Minibinder design against the Rsc4 bromodomain

The target was the bromodomain of chromatin structure-remodeling complex subunit Rsc4 from Schizosaccharomyces pombe.

Target sequence: TNEIDVPKVIQNILDALHEEKDEQGRFLIDIFIDLPSKRLYPDYYEIIKSPMTIKMLEKRFKKGEYTTLESFVKDLNQMFINAKTYNAPGSFVYEDAEKLSQLSSSLISSF

Starting binder sequence: GISEELFEEAKERAKELAEEGAEEGASYEEYAESYKKNGEIKVEKLEELFRGSEDPVDFLKRVIQENPSLVNFANKIGDFILEKEEEEEEEAKQ

A model of the two together, with the target as the first chain:
């Protein structure tokens, strides 16, 4: 009865990330749904070697590719690492990544 | 400077994206109003700023910075610009 329902945990994490808003009602997740435009941010694709987005996480989840929580968390954290690598501290993308990373870590530790 | 043709194509793409959103529950007018709320930037002001920019890419990046809720909109316009530039290069090779 100690066994973790991995799909349920993943769905709970994804739901929480989608629901998180700033004080003005903006969804923090929006910048992470898709990759940045290649035209607007061409150096992103030179700097970031392992792209990861919410769409990619959800697609892999829907296909059943996350058989362990650890494999999902690895991809999720890669997404946050990418954001903090490409964007300067203090930028909204960096700060959103920090907040969502803290949210996900709190949820993961509660399981 | 920014080509007037590219600017008009970007405006048409923005209208298409707003119409696509309307099929998913948002009209172009509602999309434009959301833009006004988040940045107090009217559609007319957006066109004025866009026409005054020598670099539409830098303009779109500033839109994202000032209005983070428009990030998906701005990125799709950037992708559209790239697509048109690539089409023009391919036609020139023929």
């Amino acid at each position: 009865t100690n066994e973790i329902d991995v799909p349920k945990v993943i769905q709970n994490i994804l739901d929480a990330l989608h629901e998180e808003k700033d004080e003005q009602g903006r969804f923090l997740i929006d910048i992470f749904i898709d990759l940045p435009s290649k035209r607007l941010y061409p150096d992103y694709y030179e700097i970031i070697k392992s792209p990861m987005t919410i769409k990619m996480l959800e697609k892999r989840f829907k296909k059943g590719e996350y058989t362990t929580l650890e494999s999902f968390v690895k991809d999720l954290n890669q997404m946050f690492i990418n954001a903090k690598t490409y964007n300067a501290p203090g930028s909204f993308v960096y700060e959103d990544a920090e907040k969502l990373s803290q949210l996900s870590s709190s949820l993961i530790s509660s399981f | 400077g920014i080509s007037e043709e590219l600017f008009e194509e970007a405006k048409e793409r923005a209208k298409e994206l707003a119409e696509e959103g309307a099929e998913e529950g948002a009209s172009y007018e509602e999309y434009a109003e959301s833009y006004k709320k988040n940045g107090e930037i009217k559609v007319e002001k957006l066109e004025e700023l866009f026409r005054g920019s020598e670099d539409p890419v830098d303009f779109l990046k500033r839109v994202i910075q000032e209005n983070p809720s428009l990030v998906n909109f701005a990125n799709k316009i950037g992708d559209f610009i790239l697509e048109k530039e690539e089409e023009e290069e391919e036609e020139a090779k023929q």

All structures and binding effects described here were computed predictions, not laboratory measurements.

Mutant 1. The swaps I81Y and E85D were made in helix 4 of the starting binder, where I81 and E85 both lay against target R39 and E85 formed a salt bridge with it. Predicted binding deteriorated sharply versus the parent sequence, meaning the best design so far, and both swaps were dropped. The mutant could not be placed reliably on the target. The shorter aspartate may have fallen short of the arginine, or the tyrosine may have crowded it.

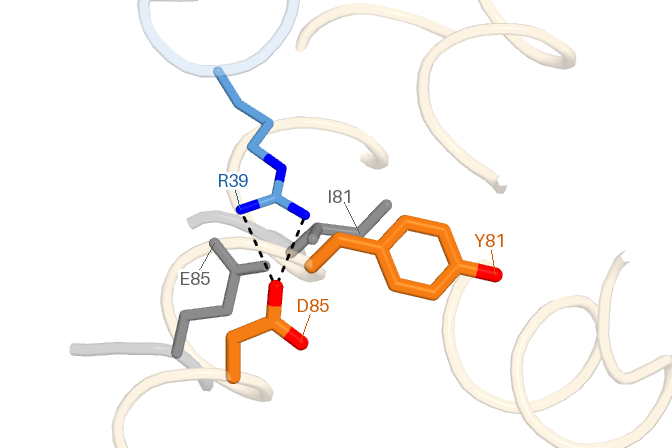
I81Y and E85D beside target R39, with old side chains in gray, new ones in orange and target residues in blue. Throughout, dashed lines are the polar contacts of just the one model drawn; the text goes by what most predictions agree on, which may be fewer bonds.

Mutant 2. I64A trimmed a helix 3 residue that touched target Y41 and F92, and N75D changed a helix 4 residue that hydrogen-bonded to the backbone of target S37. The parent sequence was predicted to be by far the better binder and was kept. No dependable pose emerged. Lost nonpolar contact with the aromatic rings and a new charge near the target backbone were both plausible causes.

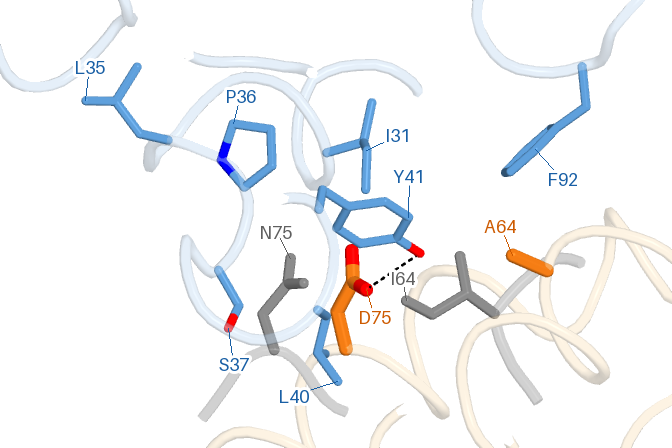
I64A and N75D with target S37, Y41, F92 and their neighbors.

Mutant 3. K61A was paired with N75D. Binder K61, in helix 3, had rested against target L40 and Y41 and hydrogen-bonded to the L40 backbone, while binder N75 had bonded to the backbone of target S37. The model expected binding to fall steeply, and the pair was discarded. The placement was again uncertain, perhaps because two backbone anchors had been disturbed together. Since mutant 2 also carried N75D, neither alanine could be blamed individually.

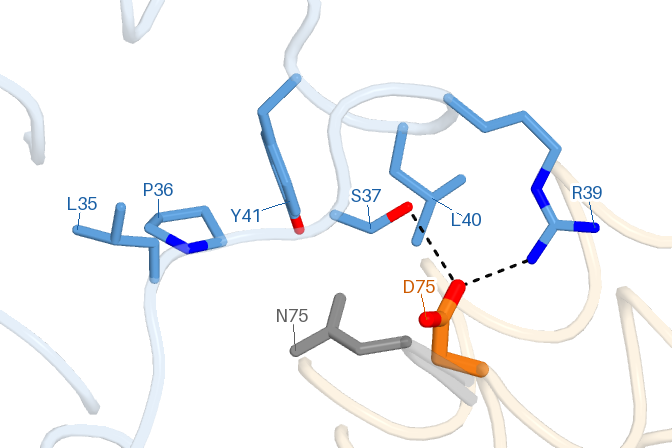
N75D among target L35, P36, S37, R39, L40 and Y41.

Mutant 4. K42M replaced a helix 2 lysine that had no consistent contact with the target. Predicted binding improved greatly over the parent sequence, and the swap was carried forward. The methionine made no consistent contact either, but the binder shifted its pose. Binder E24 gained a salt bridge to target K55, and binder Y28 settled against target D15 with a hydrogen bond. Binder V57 and E85 stopped packing against target R39, and binder S69 left target R26. The effect appeared indirect, possibly through methionine changing how the binder's helices fitted together.

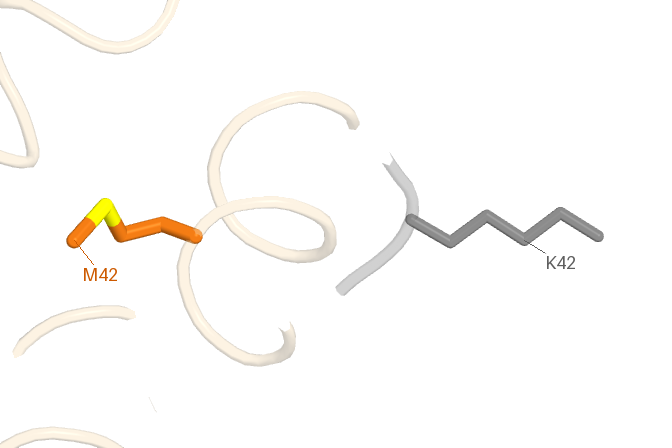
K42M, with the old binder overlaid on the new pose and no target residue near enough to draw.

Mutant 5. Y28H and Y31R replaced two binder tyrosines. Y28, in a loop, had touched target D15 and H18 and hydrogen-bonded to D15; Y31, in helix 2, had covered target F27, I29 and D30 and hydrogen-bonded to D30. The parent sequence remained the better predicted binder and was retained. Binder H28 bonded to target E19 instead, while binder R31 touched target F27, bonded to the H18 backbone and formed a salt bridge with D30. Binder E30 met target K21, but binder E30 and S34 lost target F27, and binder E24 lost its salt bridge. The new polar links apparently did not make up for the lost packing.

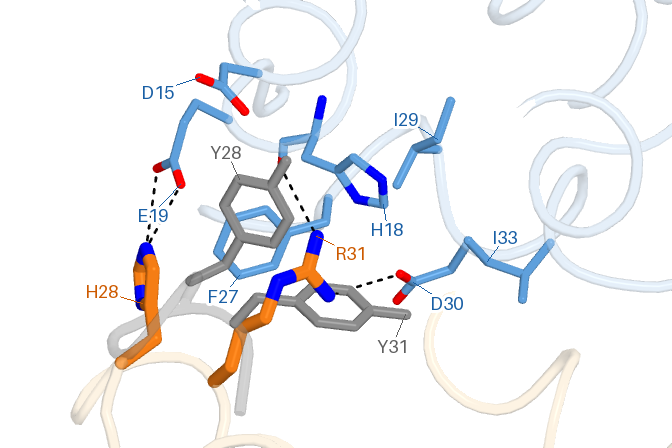
Y28H and Y31R with target D15, H18, E19, F27, I29, D30 and I33.

Mutant 6. S34E altered a helix 2 serine next to target F27, and N75H altered the asparagine that lay on target P36 and S37 and bonded to the S37 backbone. The model expected binding to hold, and neither swap was adopted. Both new residues preserved those contacts, and the histidine also reached target Y41. Binder S69 and V71 picked up target R26 and F92, respectively, while binder E83 lost a salt bridge to target R39. Histidine seemed able to take over the asparagine's hydrogen-bonding role.

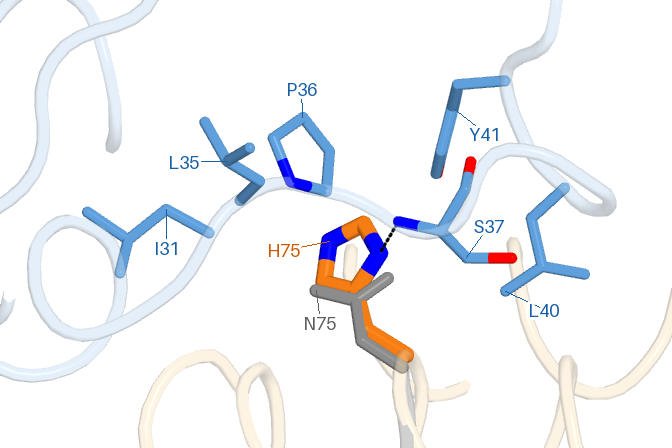
N75H with target P36, S37, Y41 and nearby residues.

Mutant 7. N75M and D79Q changed two helix 4 residues that both touched and hydrogen-bonded to target S37. Computed binding deteriorated severely versus the parent sequence, so the swaps were dropped. The model found no trustworthy pose. Methionine could not have reproduced the amide's hydrogen bond, and the longer glutamine may have fitted the serine poorly, but their effects could not be separated.

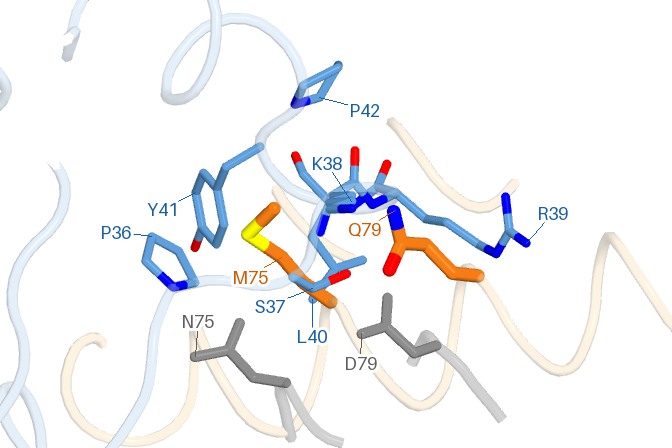
N75M and D79Q overlaid on the earlier pose, beside target P36 through P42.

Mutant 8. L60K replaced a helix 3 leucine that sat against target L40. The parent sequence was predicted to be much the better binder and stayed in place. The mutant had no well-defined position on the target. A charged lysine probably suited this leucine-to-leucine contact badly, although it could also have unsettled the binder's own fold.

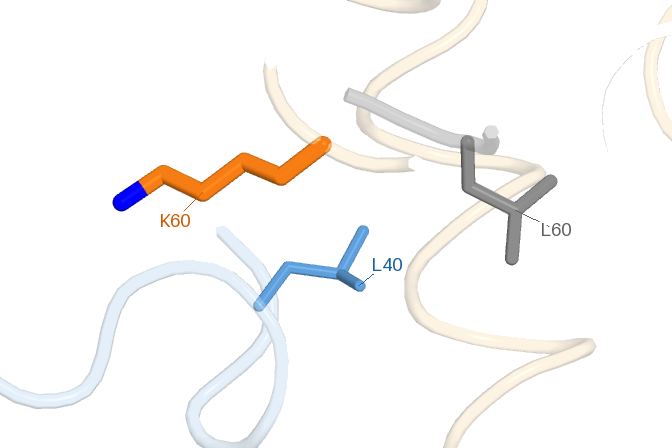
L60K overlaid on the earlier pose, next to target L40.

Mutant 9. V71M and N75V were made in helix 4, where V71 had touched target D30 and I31 and N75 had engaged target P36 and S37. The model expected binding to fall, and the pair was not kept. Binder M71 reached target I31, F92 and V93, and binder V75 touched target P36, S37 and L40 without the backbone hydrogen bond. Despite gains elsewhere, including a salt bridge from binder D79 to target R39, binder L60 and K61 both lost target L40. The added nonpolar contact seemed a poor exchange for those anchors.

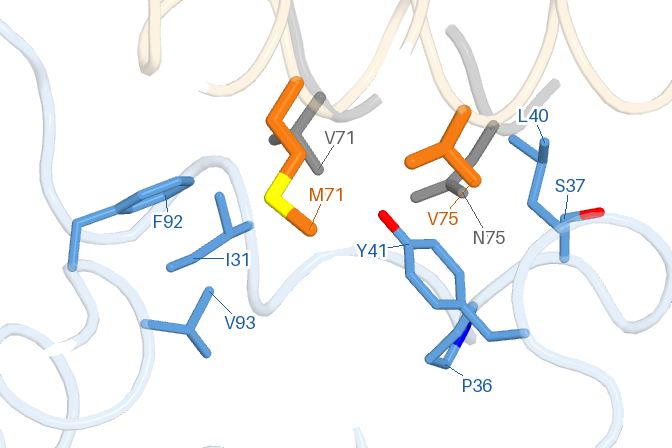
V71M and N75V with target I31, P36, S37, L40, Y41, F92 and V93.

Mutant 10. N75T came with L82P, changing the asparagine bonded to target S37 and a helix 4 leucine that leaned on target R39. Predicted binding deteriorated drastically versus the parent sequence, and both were discarded. The threonine only grazed target S37 and L40, the proline had no lasting contact, and binder Y31 lost target I29. The missing hydrogen bond may have contributed, as may proline's tendency to break a helix.

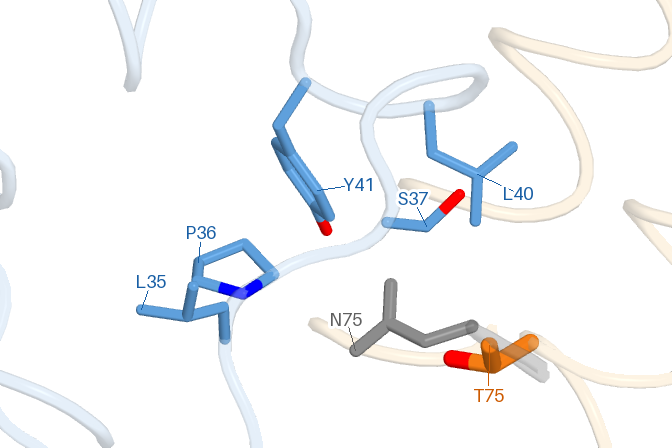
N75T with target L35, P36, S37, L40 and Y41.

Mutant 11. E83L replaced a helix 4 glutamate that lay against target R39 in a salt bridge. The mutant was predicted to match the parent sequence as a binder and was not adopted. The leucine only brushed the arginine, suggesting that this salt bridge was dispensable, as solvent-exposed ion pairs often are.

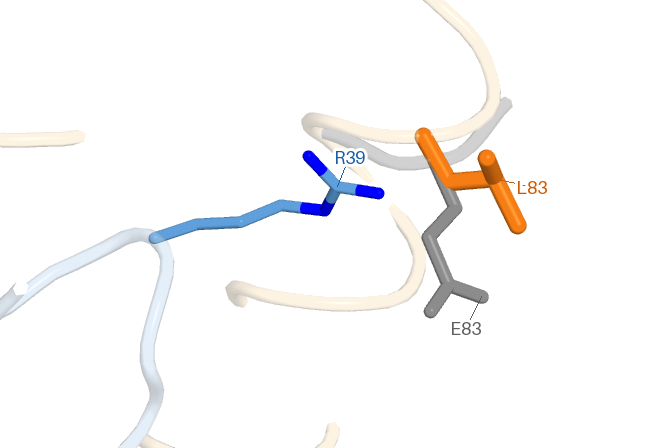
E83L beside target R39.

Mutant 12. F7M and G25Y changed two helix 1 residues, neither of which had regularly touched the target. The model expected binding to rise, and this mutant became the parent sequence. Binder Y25 now rested on target H18 and I33, binder M7 stayed out of the interface, and binder I64 lost target F92. A ring adding contact where glycine had offered no side chain was the likelier explanation, though an indirect contribution from F7M remained possible.

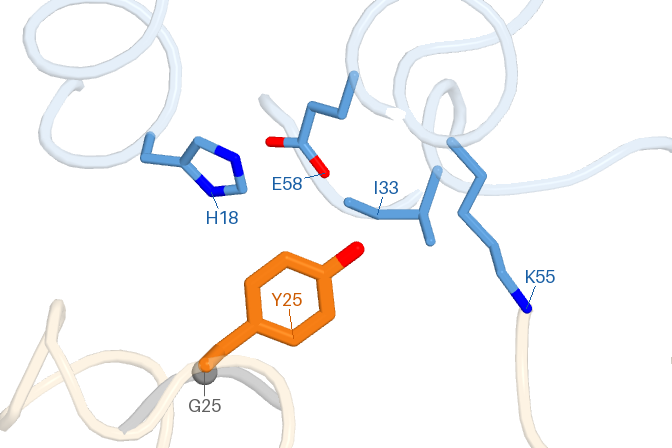
G25Y with target H18, I33, K55 and E58.

Mutant 13. Y25S and Y31R removed the binder ring on target H18 and I33 and the one spanning target F27, I29, D30 and I33. The parent sequence was the better binder in the prediction and was kept. Binder S25 made no stable contact. Binder R31 touched target H18 and F27, hydrogen-bonded to H18 and paired with the D30 charge, but neither new residue reached the target isoleucines. As in mutant 5, aromatic packing seemed to suit this patch better, although Y31R was never tried alone.

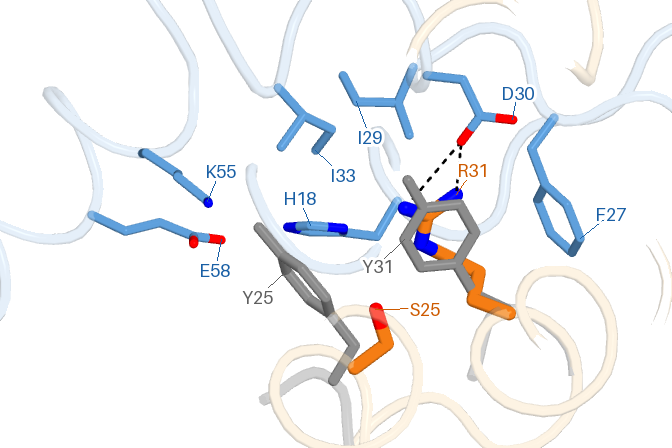
Y25S and Y31R with target H18, F27, I29, D30, I33 and nearby residues.

Mutant 14. Y28E and N75D replaced the tyrosine on target D15 and H18 and the asparagine on target P36 and S37. The model expected binding to fall, and the swaps were dropped. Binder E28 still touched target H18 but put a negative charge close to target D15, and binder Y25 lost target I33. Binder D75 kept the asparagine's contacts, including the backbone bond. Repulsion at binder position 28 was therefore the more evident cause, though N75D may also have carried a cost.

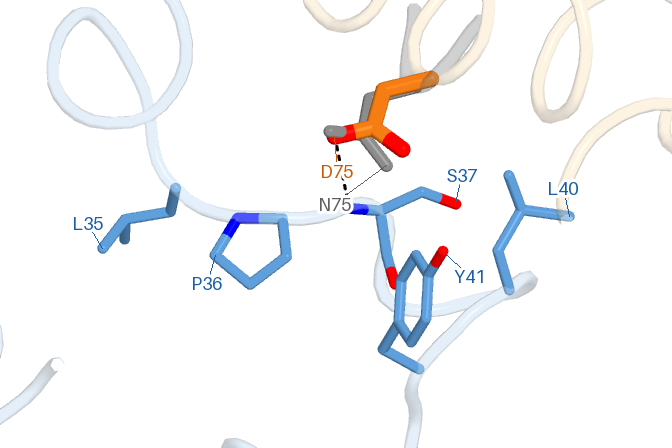
N75D beside target L35, P36, S37, L40 and Y41.

Mutant 15. Y28F removed the hydroxyl from the loop tyrosine that hydrogen-bonded to target D15 and lay against D15 and H18. Predicted binding held steady versus the parent sequence, which was retained. The phenylalanine kept the packing without the hydrogen bond, and binder I64 regained target F92. The ring thus appeared to matter more than its hydroxyl.

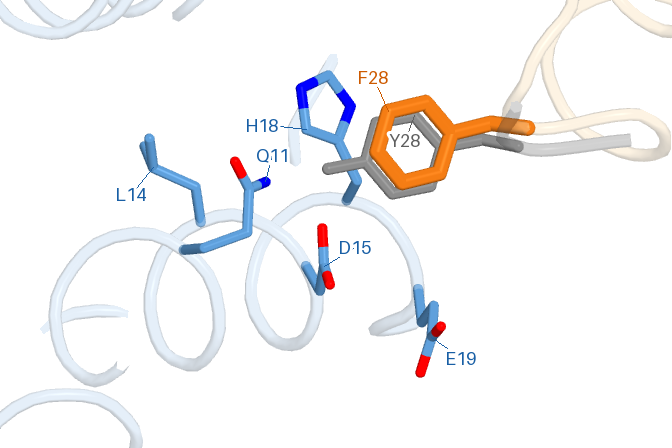
Y28F with target Q11, L14, D15, H18 and E19.

Mutant 16. Q65L changed a helix 3 glutamine that only skimmed target F92. The mutant was expected to match the parent sequence as a binder and was not carried forward. The leucine's contact was just as marginal, although binder I64 again met target F92. This position probably lay too far toward the rim for a nonpolar side chain to help.

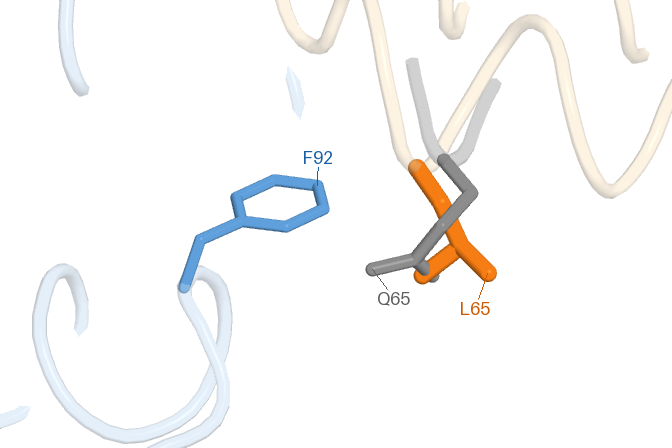
Q65L near target F92.

Mutant 17. K76Y replaced a helix 4 lysine that formed a salt bridge with target D34 but also sat near the positive charge of target K55. The model expected binding to hold, and the lysine was kept. The tyrosine had no persistent contact, while binder Y31 gained target H18 and binder I64 gained target F92. Removing an attraction and a repulsion together may have roughly cancelled out.

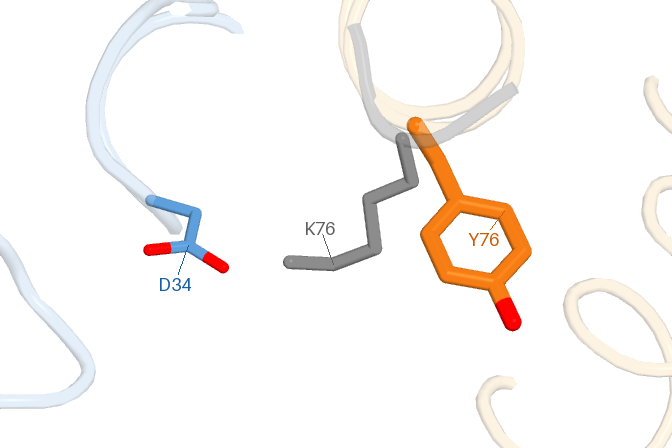
K76Y beside target D34.

Mutant 18. D79S shortened a helix 4 residue that touched and hydrogen-bonded to target S37. Modelled binding held steady versus the parent sequence, and the swap was not adopted. The new serine kept the hydrogen bond but lost the packing, and binder I64 touched target F92. A small hydrogen-bonding group seemed sufficient here, even without a charge.

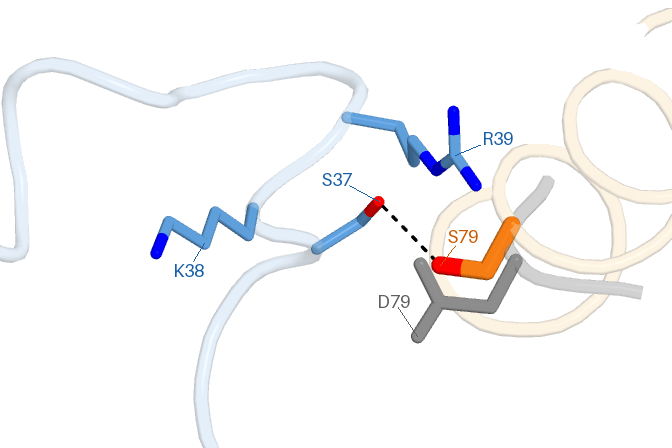
D79S with target S37, K38 and R39.

The best design overall was mutant 12, which carried F7M, G25Y and K42M and was predicted to bind far better than the starting binder, with a confidently modelled interface.

Final binder sequence: GISEELMEEAKERAKELAEEGAEEYASYEEYAESYKKNGEIMVEKLEELFRGSEDPVDFLKRVIQENPSLVNFANKIGDFILEKEEEEEEEAKQ

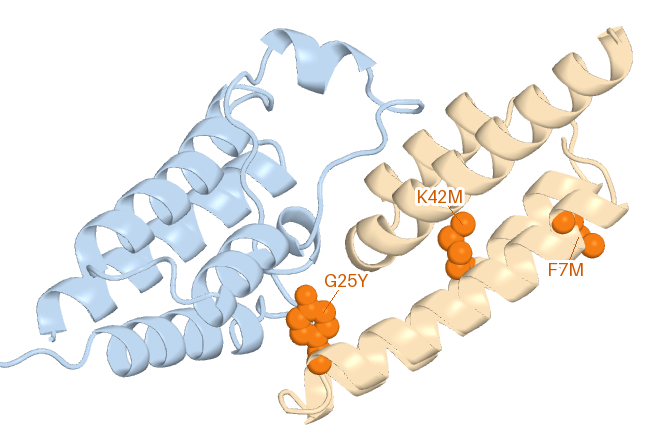
The final complex, with the target in pale blue, the binder in pale orange and side chains that differ from the start as orange spheres.

The predictions favored a binder that gripped the target loop from P36 to Y41 with helices 3 and 4. The clearest preference was for leucine over lysine at binder position 60, facing target L40. Binder K61 and I64 also held this loop, and binder V71 lay on target D30 and I31, but these were changed only in paired swaps. Binder position 75 did best with asparagine or histidine bonded to the target S37 backbone, and position 79 with a small hydrogen-bonding residue, aspartate or serine.

On the neighboring surface, the predictions favored aromatic rings at binder positions 25, 28 and 31, covering target D15, H18, F27, I29 and I33, with phenylalanine serving as well as tyrosine at 28. Away from the interface, they strongly favored methionine over lysine at binder position 42. Binder positions 34, 65, 76 and 83 tolerated the swaps tried. Judging from paired swaps, the changes to avoid were an acid facing target D15, loss of the tyrosine rings to polar residues, a nonpolar residue, threonine or aspartate at binder position 75, proline within helix 4, and the combination of I81Y and E85D beside target R39.